# Side-chain swaps in a minibinder against bacterial flavodoxin

The target was a bacterial flavodoxin.

Target sequence: MKEIGIFYGSTMGETEEAAEMIADVIGKDKAEVYNVGSVTVDEVEKYDKLIFGSSTWGLGELQDDWDTFIEKLKTLDLSNKKVALFGLGDQAMYSDTFVDAMGIIYDVVKEKGAEVIGGVLADDYDFNHSEALINDAFVGLPLDNNSQGDLTEERIRNWVDDLLKAF

Starting binder sequence: RGKLNLNKKEAELLRRVFKVFRKIPRELDAKGLLELFTSQDVHDMVFDTWDYVKEVVGEDEWSKYTDEEIYERAVEVTDYYLKQKQ

In silico complex, binder last:
Amino acid sequence: MKEIGIFYGSTMGETEEAAEMIADVIGKDKAEVYNVGSVTVDEVEKYDKLIFGSSTWGLGELQDDWDTFIEKLKTLDLSNKKVALFGLGDQAMYSDTFVDAMGIIYDVVKEKGAEVIGGVLADDYDFNHSEALINDAFVGLPLDNNSQGDLTEERIRNWVDDLLKAF
Amino acid sequence: RGKLNLNKKEAELLRRVFKVFRKIPRELDAKGLLELFTSQDVHDMVFDTWDYVKEVVGEDEWSKYTDEEIYERAVEVTDYYLKQKQ
């Protein structure tokens, strides 16, 4: 079993692509990628080091598969686990709900006892409001393929480099 | 399309359109058609559907347009986009 479990929910494939790129940067021998639509939360329990990713649907809602998966996640005890988060959003178009799904997932994993790592300063983003923002920092990595798609690969590489030091 | 600047009724209607549109990617996937669409396509389809409903009735009557009627429009818009891809 690999060291890090990456769990993503993706409707149109962009979040899946981000999850696979994260795994590539970590090393595919060290990280396993799971679609939350295709696995149960039993897979989550196997890992001490977790990465969760979701796009934001509509006006601040979870991606469809995550909407179901998160209810099962609430049944777990995540004490002694480290969780990093990433989220896809569109800061220009959905400026009032930017990466809110990442914030929704944060609230659940924090409540279940997880140590959340990998927060990102909001300095390079331009948005009005986000449920994933706490004290001027995002609780995880926001990615925006529509407004800032040319930054996605660099953001992932830098974020993963920092994460591996904190795991 | 630029930054969304919606009054309350416009936002409520858009939220209803998004809720209806949750079914569309699943339905396309069940038919093996989802990979023909991008996230930009789904975004454009949602906004085309929302614009259509806004034009059919006056703002004070948007609540009278049922979710089933919104879904019918969403299917019509989706079929239009699908035809462009085949």
């Amino acid at each position: 079993m690999k060291e890090i479990g990456i769990f993503y929910g993706s409707t149109m494939g962009e979040t899946e692509e981000a999850a696979e790129m994260i795994a590539d940067v970590i090393g595919k021998d060290k990280a396993e990628v799971y679609n939350v639509g295709s696995v149960t939360v039993d897979e989550v329990e196997k890992y001490d080091k977790l990465i969760f990713g979701s796009s934001t649907w509509g006006l601040g809602e979870l991606q469809d598969d995550w909407d179901t998966f998160i209810e099962k996640l609430k049944t777990l005890d995540l004490s002694n686990k480290k969780v990093a988060l990433f989220g896809l959003g569109d800061q220009a178009m959905y400026s009032d709900t930017f990466v809110d799904a990442m914030g929704i997932i944060y609230d659940v994993v924090k409540e279940k006892g997880a140590e959340v790592i990998g927060g990102v300063l909001a300095d390079d983003y331009d948005f009005n409001h986000s449920e994933a923002l706490i004290n001027d920092a995002f609780v995880g990595l926001p990615l925006d393929n529509n407004s800032q798609g040319d930054l996605t690969e660099e953001r992932i590489r830098n974020w993963v480099d920092d994460l591996l030091k904190a795991f | 399309r630029g930054k969304l600047n919606l009054n309350k009724k416009e936002a409520e209607l858009l939220r209803r359109v998004f809720k209806v549109f949750r079914k569309i990617p699943r339905e396309l996937d069940a038919k093996g058609l989802l990979e023909l669409f991008t996230s930009q396509d789904v975004h454009d389809m949602v906004f085309d559907t929302w614009d259509y409903v806004k034009e059919v009735v006056g703002e004070d009557e948007w609540s009278k347009y049922t979710d089933e009627e919104i879904y019918e429009r969403a299917v019509e818009v989706t079929d239009y986009y699908l035809k462009q891809k085949q």

Every structure and every effect on binding described here was computed by a prediction model, and none was measured.

1. The swap F21→Y, in helix 1 of the binder, left predicted affinity about the same as in the starting design. F21 only grazed the target's W57, and the tyrosine did likewise, while the binder's V42 lost its contact with that tryptophan. Tyrosine keeps the aromatic ring and adds a hydroxyl, which found no partner on the target and apparently offered nothing useful here. The starting design remained the best design so far.

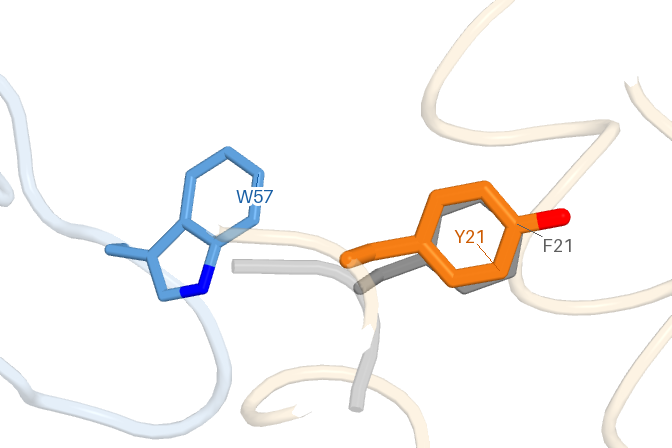
F21→Y is shown beside the target's W57, with the old side chain in gray, the new one in orange and the target in blue. Each close-up shows one of several predicted models, with close polar atoms joined by dashes; the discussion ignores those that don't recur across predictions.

2. F21→V, at the same position, came out behind the starting design in the prediction. Valine still brushed the target's W57, and the binder's R22 and R26 gained salt bridges to the target's D67 and D65, respectively, so the contacts did not account for the decline. One possibility is that a large ring at position 21 supports the binder's own structure next to W57 in a way that a short, branched side chain cannot. Valine is also less suited to a helix. F21 was kept.

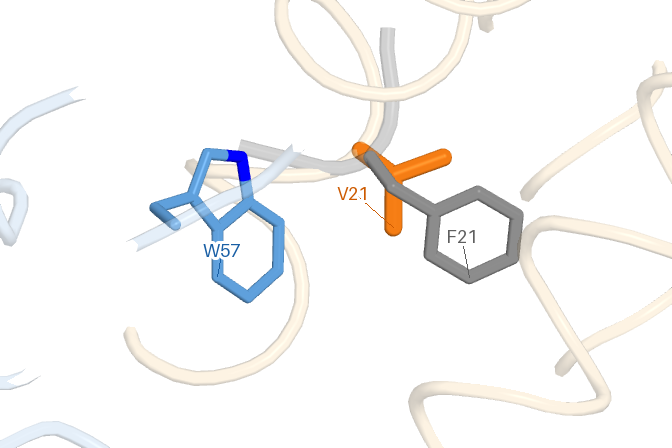
F21→V is shown with the target's W57.

3. R22→L, in helix 1, was predicted to weaken binding greatly. The arginine had lain against the target's W57, formed salt bridges with E61 and D64, and donated a hydrogen bond to the backbone of L62. With leucine in its place, the model could not position the binder reliably, so no new contacts could be assigned. Leucine offers a nonpolar surface but has neither charge nor side-chain hydrogen-bond donors, and it probably left this acidic patch without a partner. The swap was discarded.

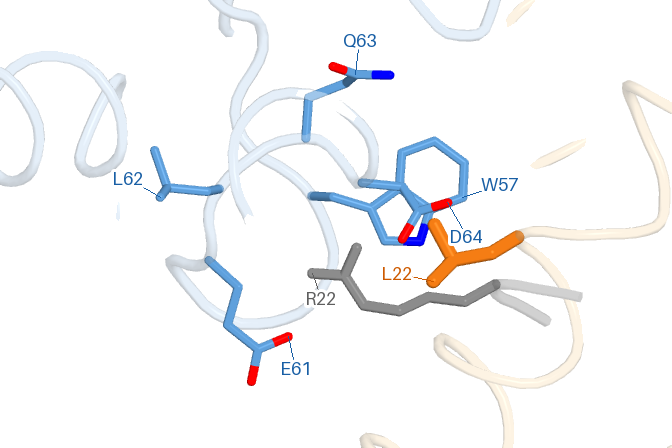
R22→L is shown with the target's W57, E61, L62, Q63 and D64.

4. With R22→W, the mutant was far less likely to bind, by the model, than the starting design. Its placement on the target was again uncertain. Tryptophan could in principle stack against the target's W57, and it has a ring NH, but it is rigid and uncharged and cannot form the salt bridges to E61 and D64. The two results together suggested that nonpolar surface, whether modest or large, was no substitute for the polar end of the arginine. R22 stayed.

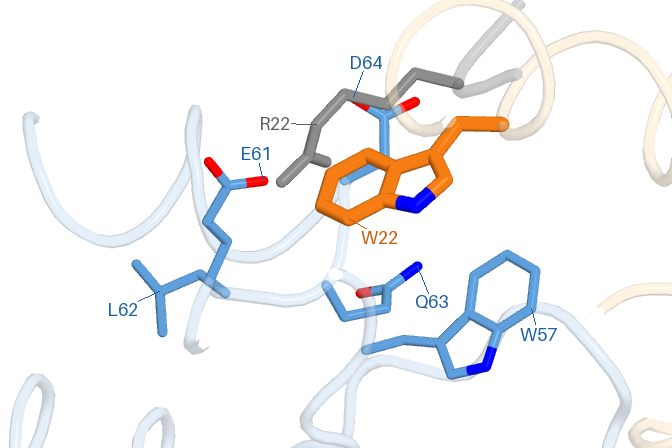
R22→W is shown among the target's W57, E61, L62, Q63 and D64.

5. H43→D, in helix 2, came out ahead of the starting design in the prediction. The histidine had rested against the target's M93 and Y94 and formed a hydrogen bond with Y94. Aspartate gave up the packing but retained a hydrogen bond to Y94, and elsewhere the binder's L14 came into contact with the target's L59. A carboxylate is a good acceptor for a tyrosine hydroxyl, and the shorter side chain may also have let the binder settle more closely, although both explanations are inferences. This mutant became the best design so far, and D43 was carried forward.

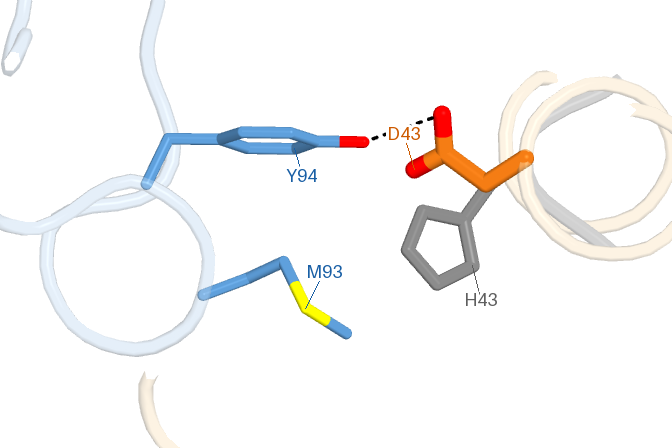
H43→D is shown next to the target's M93 and Y94.

6. F37→K, in the binder loop preceding helix 2, ranked far worse than the best design so far. The phenylalanine had made only marginal contact with the target's M12, yet the lysine mutant yielded no dependable model of the complex. So slight a contact could hardly explain so large an effect. More plausibly, the ring helped to hold together the part of the binder that presents L34, S39 and V42 to M12, and a flexible, charged side chain could not do that job. F37 was retained.

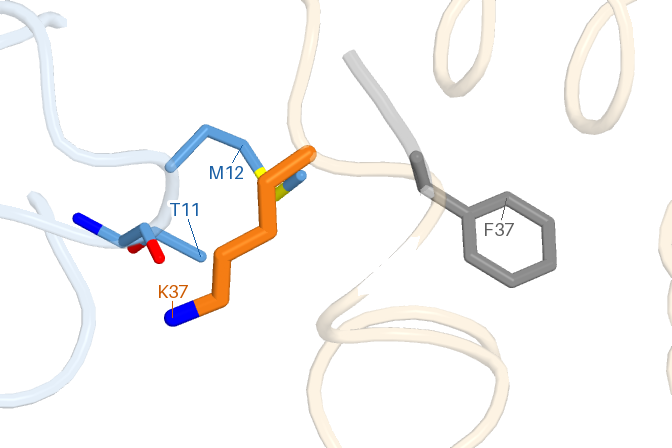
F37→K is shown with the target's T11 and M12, the mutant laid onto the pose of the earlier design.

7. Predicted affinity fell with R22→K, though less steeply than with the leucine and tryptophan swaps. Lysine still lay against the target's W57 and kept the salt bridge to E61. It paired with D67 in place of D64, however, and the hydrogen bond to the L62 backbone was lost. Positive charge on a long side chain therefore seemed enough to keep a defined pose, while the broad, flat guanidinium group of arginine could engage the acids and the backbone together more fully than a lysine amine. The best design so far kept R22.

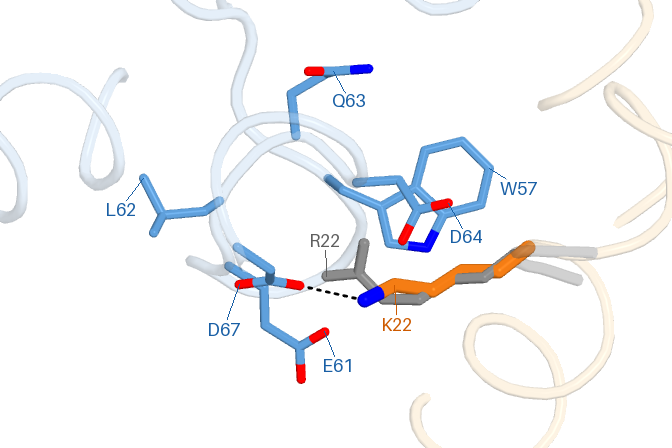
R22→K is shown with the target's W57, E61, L62, Q63, D64 and D67.

8. The swap T38→I, in the loop just before helix 2, made the mutant much less likely to bind, by the model. Threonine had been at the very edge of contact with the target's M12, and with isoleucine the binder's position could not be predicted with confidence. The contacts did not explain the loss. Both side chains branch at the beta carbon, but isoleucine is larger and lacks the hydroxyl, which may have helped to shape the turn that brings the binder's S39 to the target's E14. The swap was not adopted.

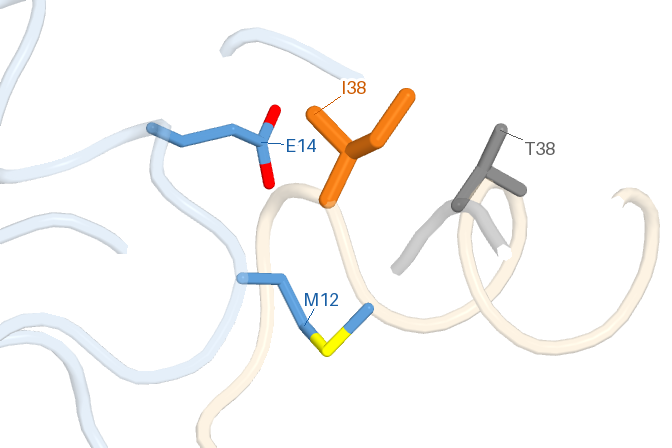
T38→I is shown near the target's M12 and E14, with the mutant superimposed on the earlier design's pose.

9. F21→W ranked about level with the best design so far. In that design, which carried D43, the phenylalanine sat against the target's W57, and the tryptophan made the same contact without reaching another partner. Phenylalanine, tyrosine and tryptophan had thus performed alike at this helix 1 position, whereas valine had ranked worse. The pattern suggested that an aromatic ring was sufficient and that enlarging it brought no further benefit. F21 remained in place.

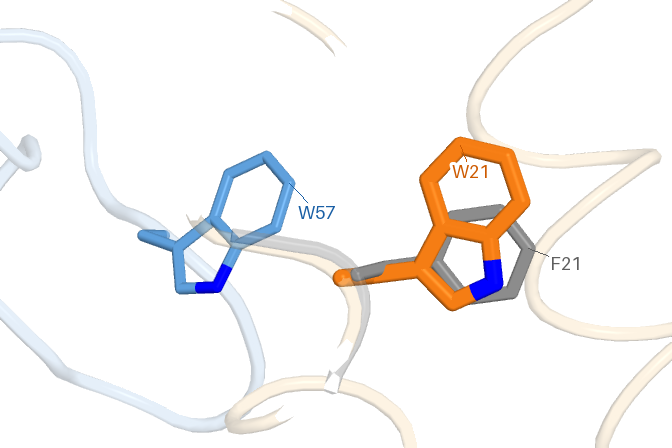
F21→W is shown alongside the target's W57.

10. P25→L, in helix 1, was predicted to strengthen binding relative to the best design so far. Proline had contacted the target's T11, whereas leucine leaned on W57, joining the binder's F18, F21 and R22 around that residue. A leucine side chain is well suited to covering the broad, nonpolar face of a tryptophan. Replacing proline also restores a backbone NH and may have made the helix more regular, and this mutant could not separate the two effects. It became the best design so far, with both L25 and D43 carried forward.

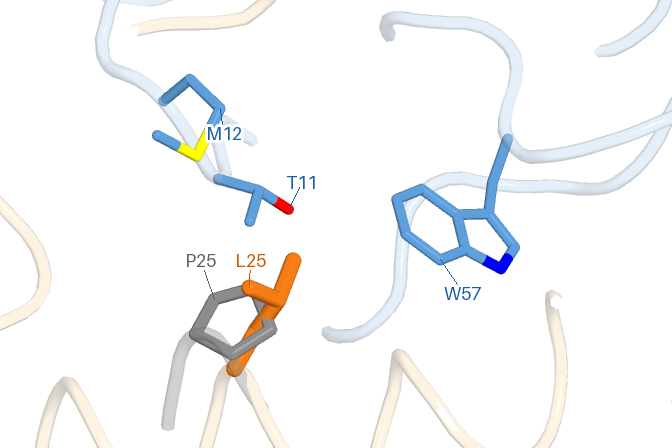
P25→L is shown with the target's T11, M12 and W57.

11. F18→T, also in helix 1, came out far behind in the prediction. The phenylalanine had touched the target's W57, G58 and Y94, bridging separate loops of the target, and had taken part in a backbone hydrogen bond with W57. The threonine mutant had no trustworthy bound arrangement. Glycine has no side chain, so the surface at G58 leaves room for a large, flat group between the target's aromatic residues. A small, polar threonine probably left that space unfilled. F18 was kept.

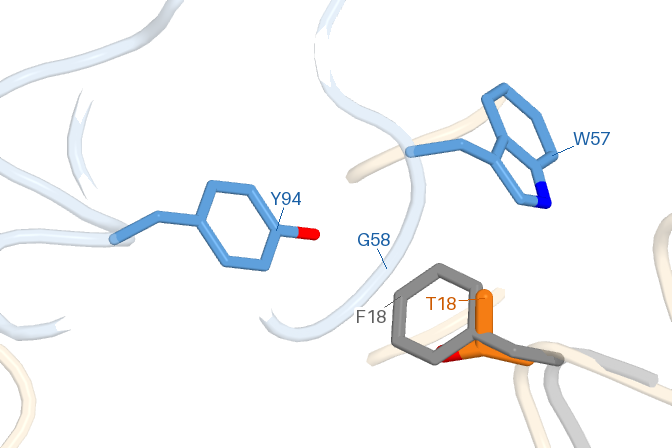
F18→T is shown with the target's W57, G58 and Y94.

12. Predicted affinity dropped sharply with R15→L, in helix 1. Arginine and leucine both made contact with the target's L59, and the mutant even gained a salt bridge between the binder's R22 and the target's D67. The contacts therefore gave no reason for the drop. The target is rich in acidic residues, so R15 may have contributed a longer-range electrostatic attraction while the nonpolar stem of its side chain covered L59. Leucine could supply only the nonpolar part, and the swap was dropped.

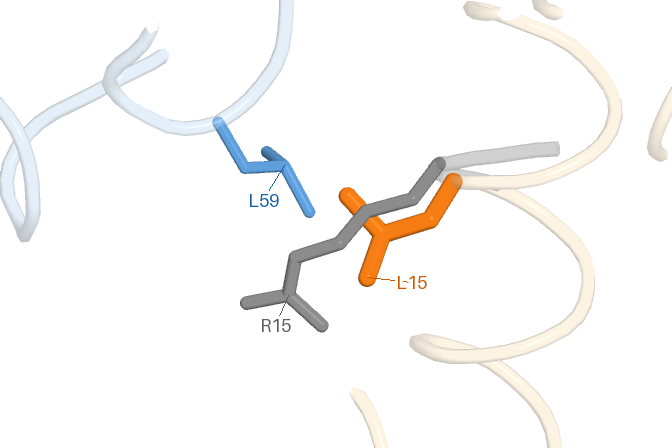
R15→L is shown beside the target's L59.

13. L6→V, in the loop near the binder's N-terminus, made no appreciable difference to predicted binding. Leucine had only just reached the target's L59, and the shorter valine had no persistent contact with the target. That fringe contact appeared to be dispensable, at least when the replacement was also nonpolar and the binder's L14 and R15 were available to cover L59. The best design so far was unchanged and kept L6.

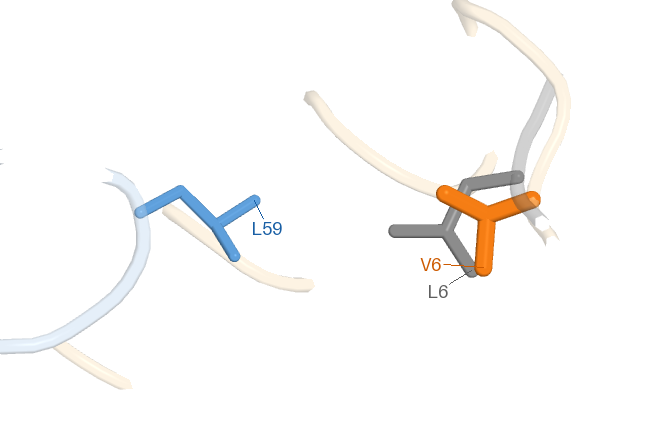
L6→V is shown with the target's L59.

14. L34→W, in the loop between helices 1 and 2, was predicted to weaken binding substantially. Leucine had rested on the target's M12. Tryptophan kept that contact and extended to T11, and the binder's K3 gained a hydrogen bond to the target's N128. These added contacts did not explain the outcome. The bulky ring may have crowded the target loop around M12 or strained the binder's own loop, where leucine had fitted more easily. L34 was retained.

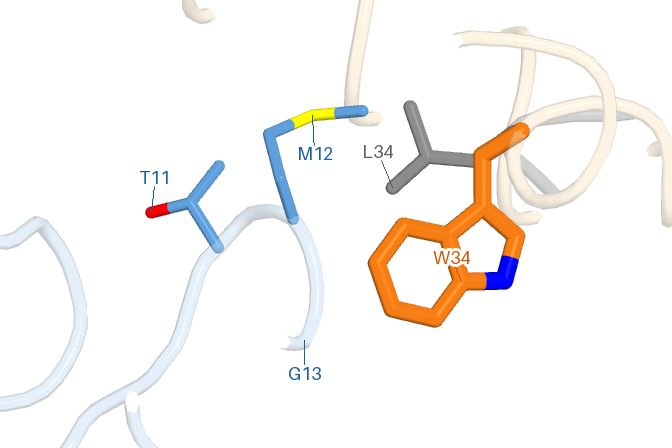
L34→W is shown against the target's T11, M12 and G13.

15. With L14→K, in helix 1, the mutant ranked far worse than the best design so far. The leucine had sat against the target's L59, a contact that had appeared with the H43→D swap, and the lysine mutant could not be placed on the target with any certainty. Lysine probably brought a charge into a nonpolar junction, and it may also have disturbed the binder's own packing. Although the target is acidic overall, a positive charge did not suit this position. L14 stayed.

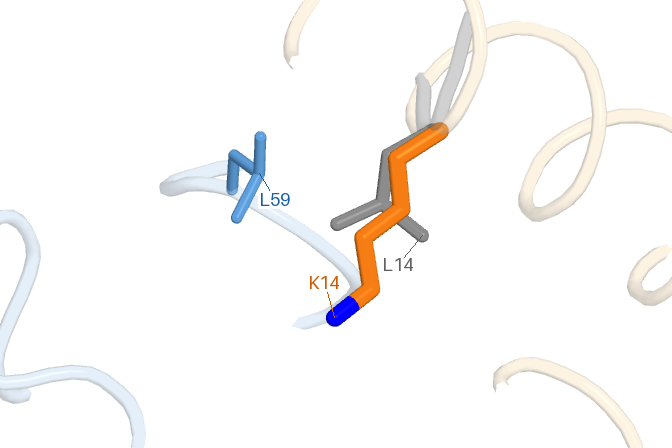
L14→K is shown with the target's L59, the mutant overlaid on the pose of the earlier design.

16. Q40→V, in helix 2, left predicted affinity essentially unchanged. Neither glutamine nor valine held a lasting contact with the target. The position appeared to lie outside the binding surface, where exchanging a polar side chain for a small nonpolar one had little to gain or lose. Q40 was kept.

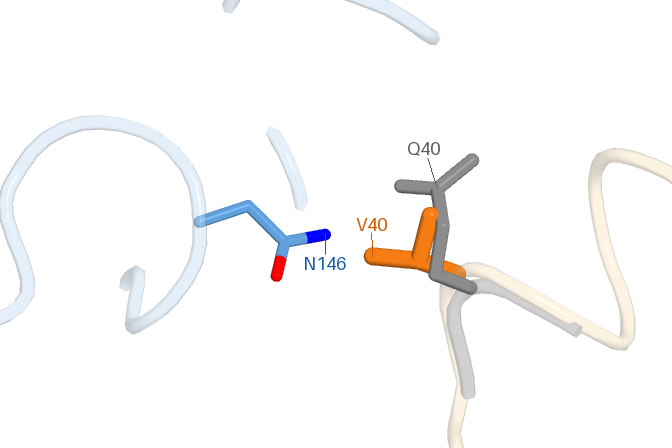
Q40→V is shown with the target's N146.

The best design overall was mutant 10, which carried H43→D + P25→L. It ranked far better than the starting design, and its interface was predicted with confidence.

Final binder sequence: RGKLNLNKKEAELLRRVFKVFRKILRELDAKGLLELFTSQDVDDMVFDTWDYVKEVVGEDEWSKYTDEEIYERAVEVTDYYLKQKQ

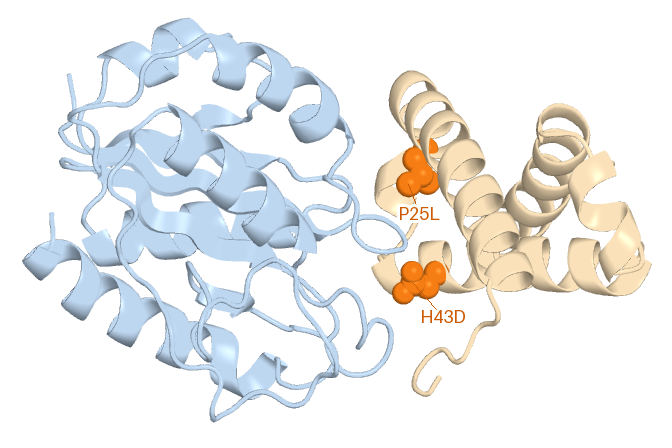
The whole final complex is shown with the target in pale blue, the binder in pale orange and the side chains changed by H43→D + P25→L as orange spheres.

Against this target, the predictions favored a binder that surrounds W57 with nonpolar surface and meets the neighboring acids with arginine. On the binder, this meant phenylalanine at 18 to span the target's W57, G58 and Y94, an aromatic ring at 21, and leucine rather than proline at 25. Position 22 did best with arginine, which reached the target's W57, E61, D64 and L62 backbone, and lysine was only a partial substitute. The target's L59 was best covered by leucine at 14 and arginine at 15. Its Y94 was better served by a hydrogen-bonding aspartate at 43 than by histidine, and its M12 by leucine at 34 than by tryptophan.

Other binder residues completed the modelled interface but were never swapped, so their preferences remain unknown. R26 paired with the target's D64, S39 touched M12 and hydrogen-bonded to E14, and V42 contacted M12 and W57. R1, K3, L4 and F47 lined the target's M93 to S95 loop, where L4 shared a backbone hydrogen bond with M93.

The predictions disfavored removing the charge at binder positions 15 or 22, introducing lysine at 14 or 37, shrinking the rings at 18 or 21, and adding bulk at 34. They also favored keeping F37 and T38 despite their slight contact with the target, whereas positions 6 and 40 tolerated valine. Extra contacts alone were a poor guide, since several mutants gained a salt bridge or hydrogen bond and still ranked worse.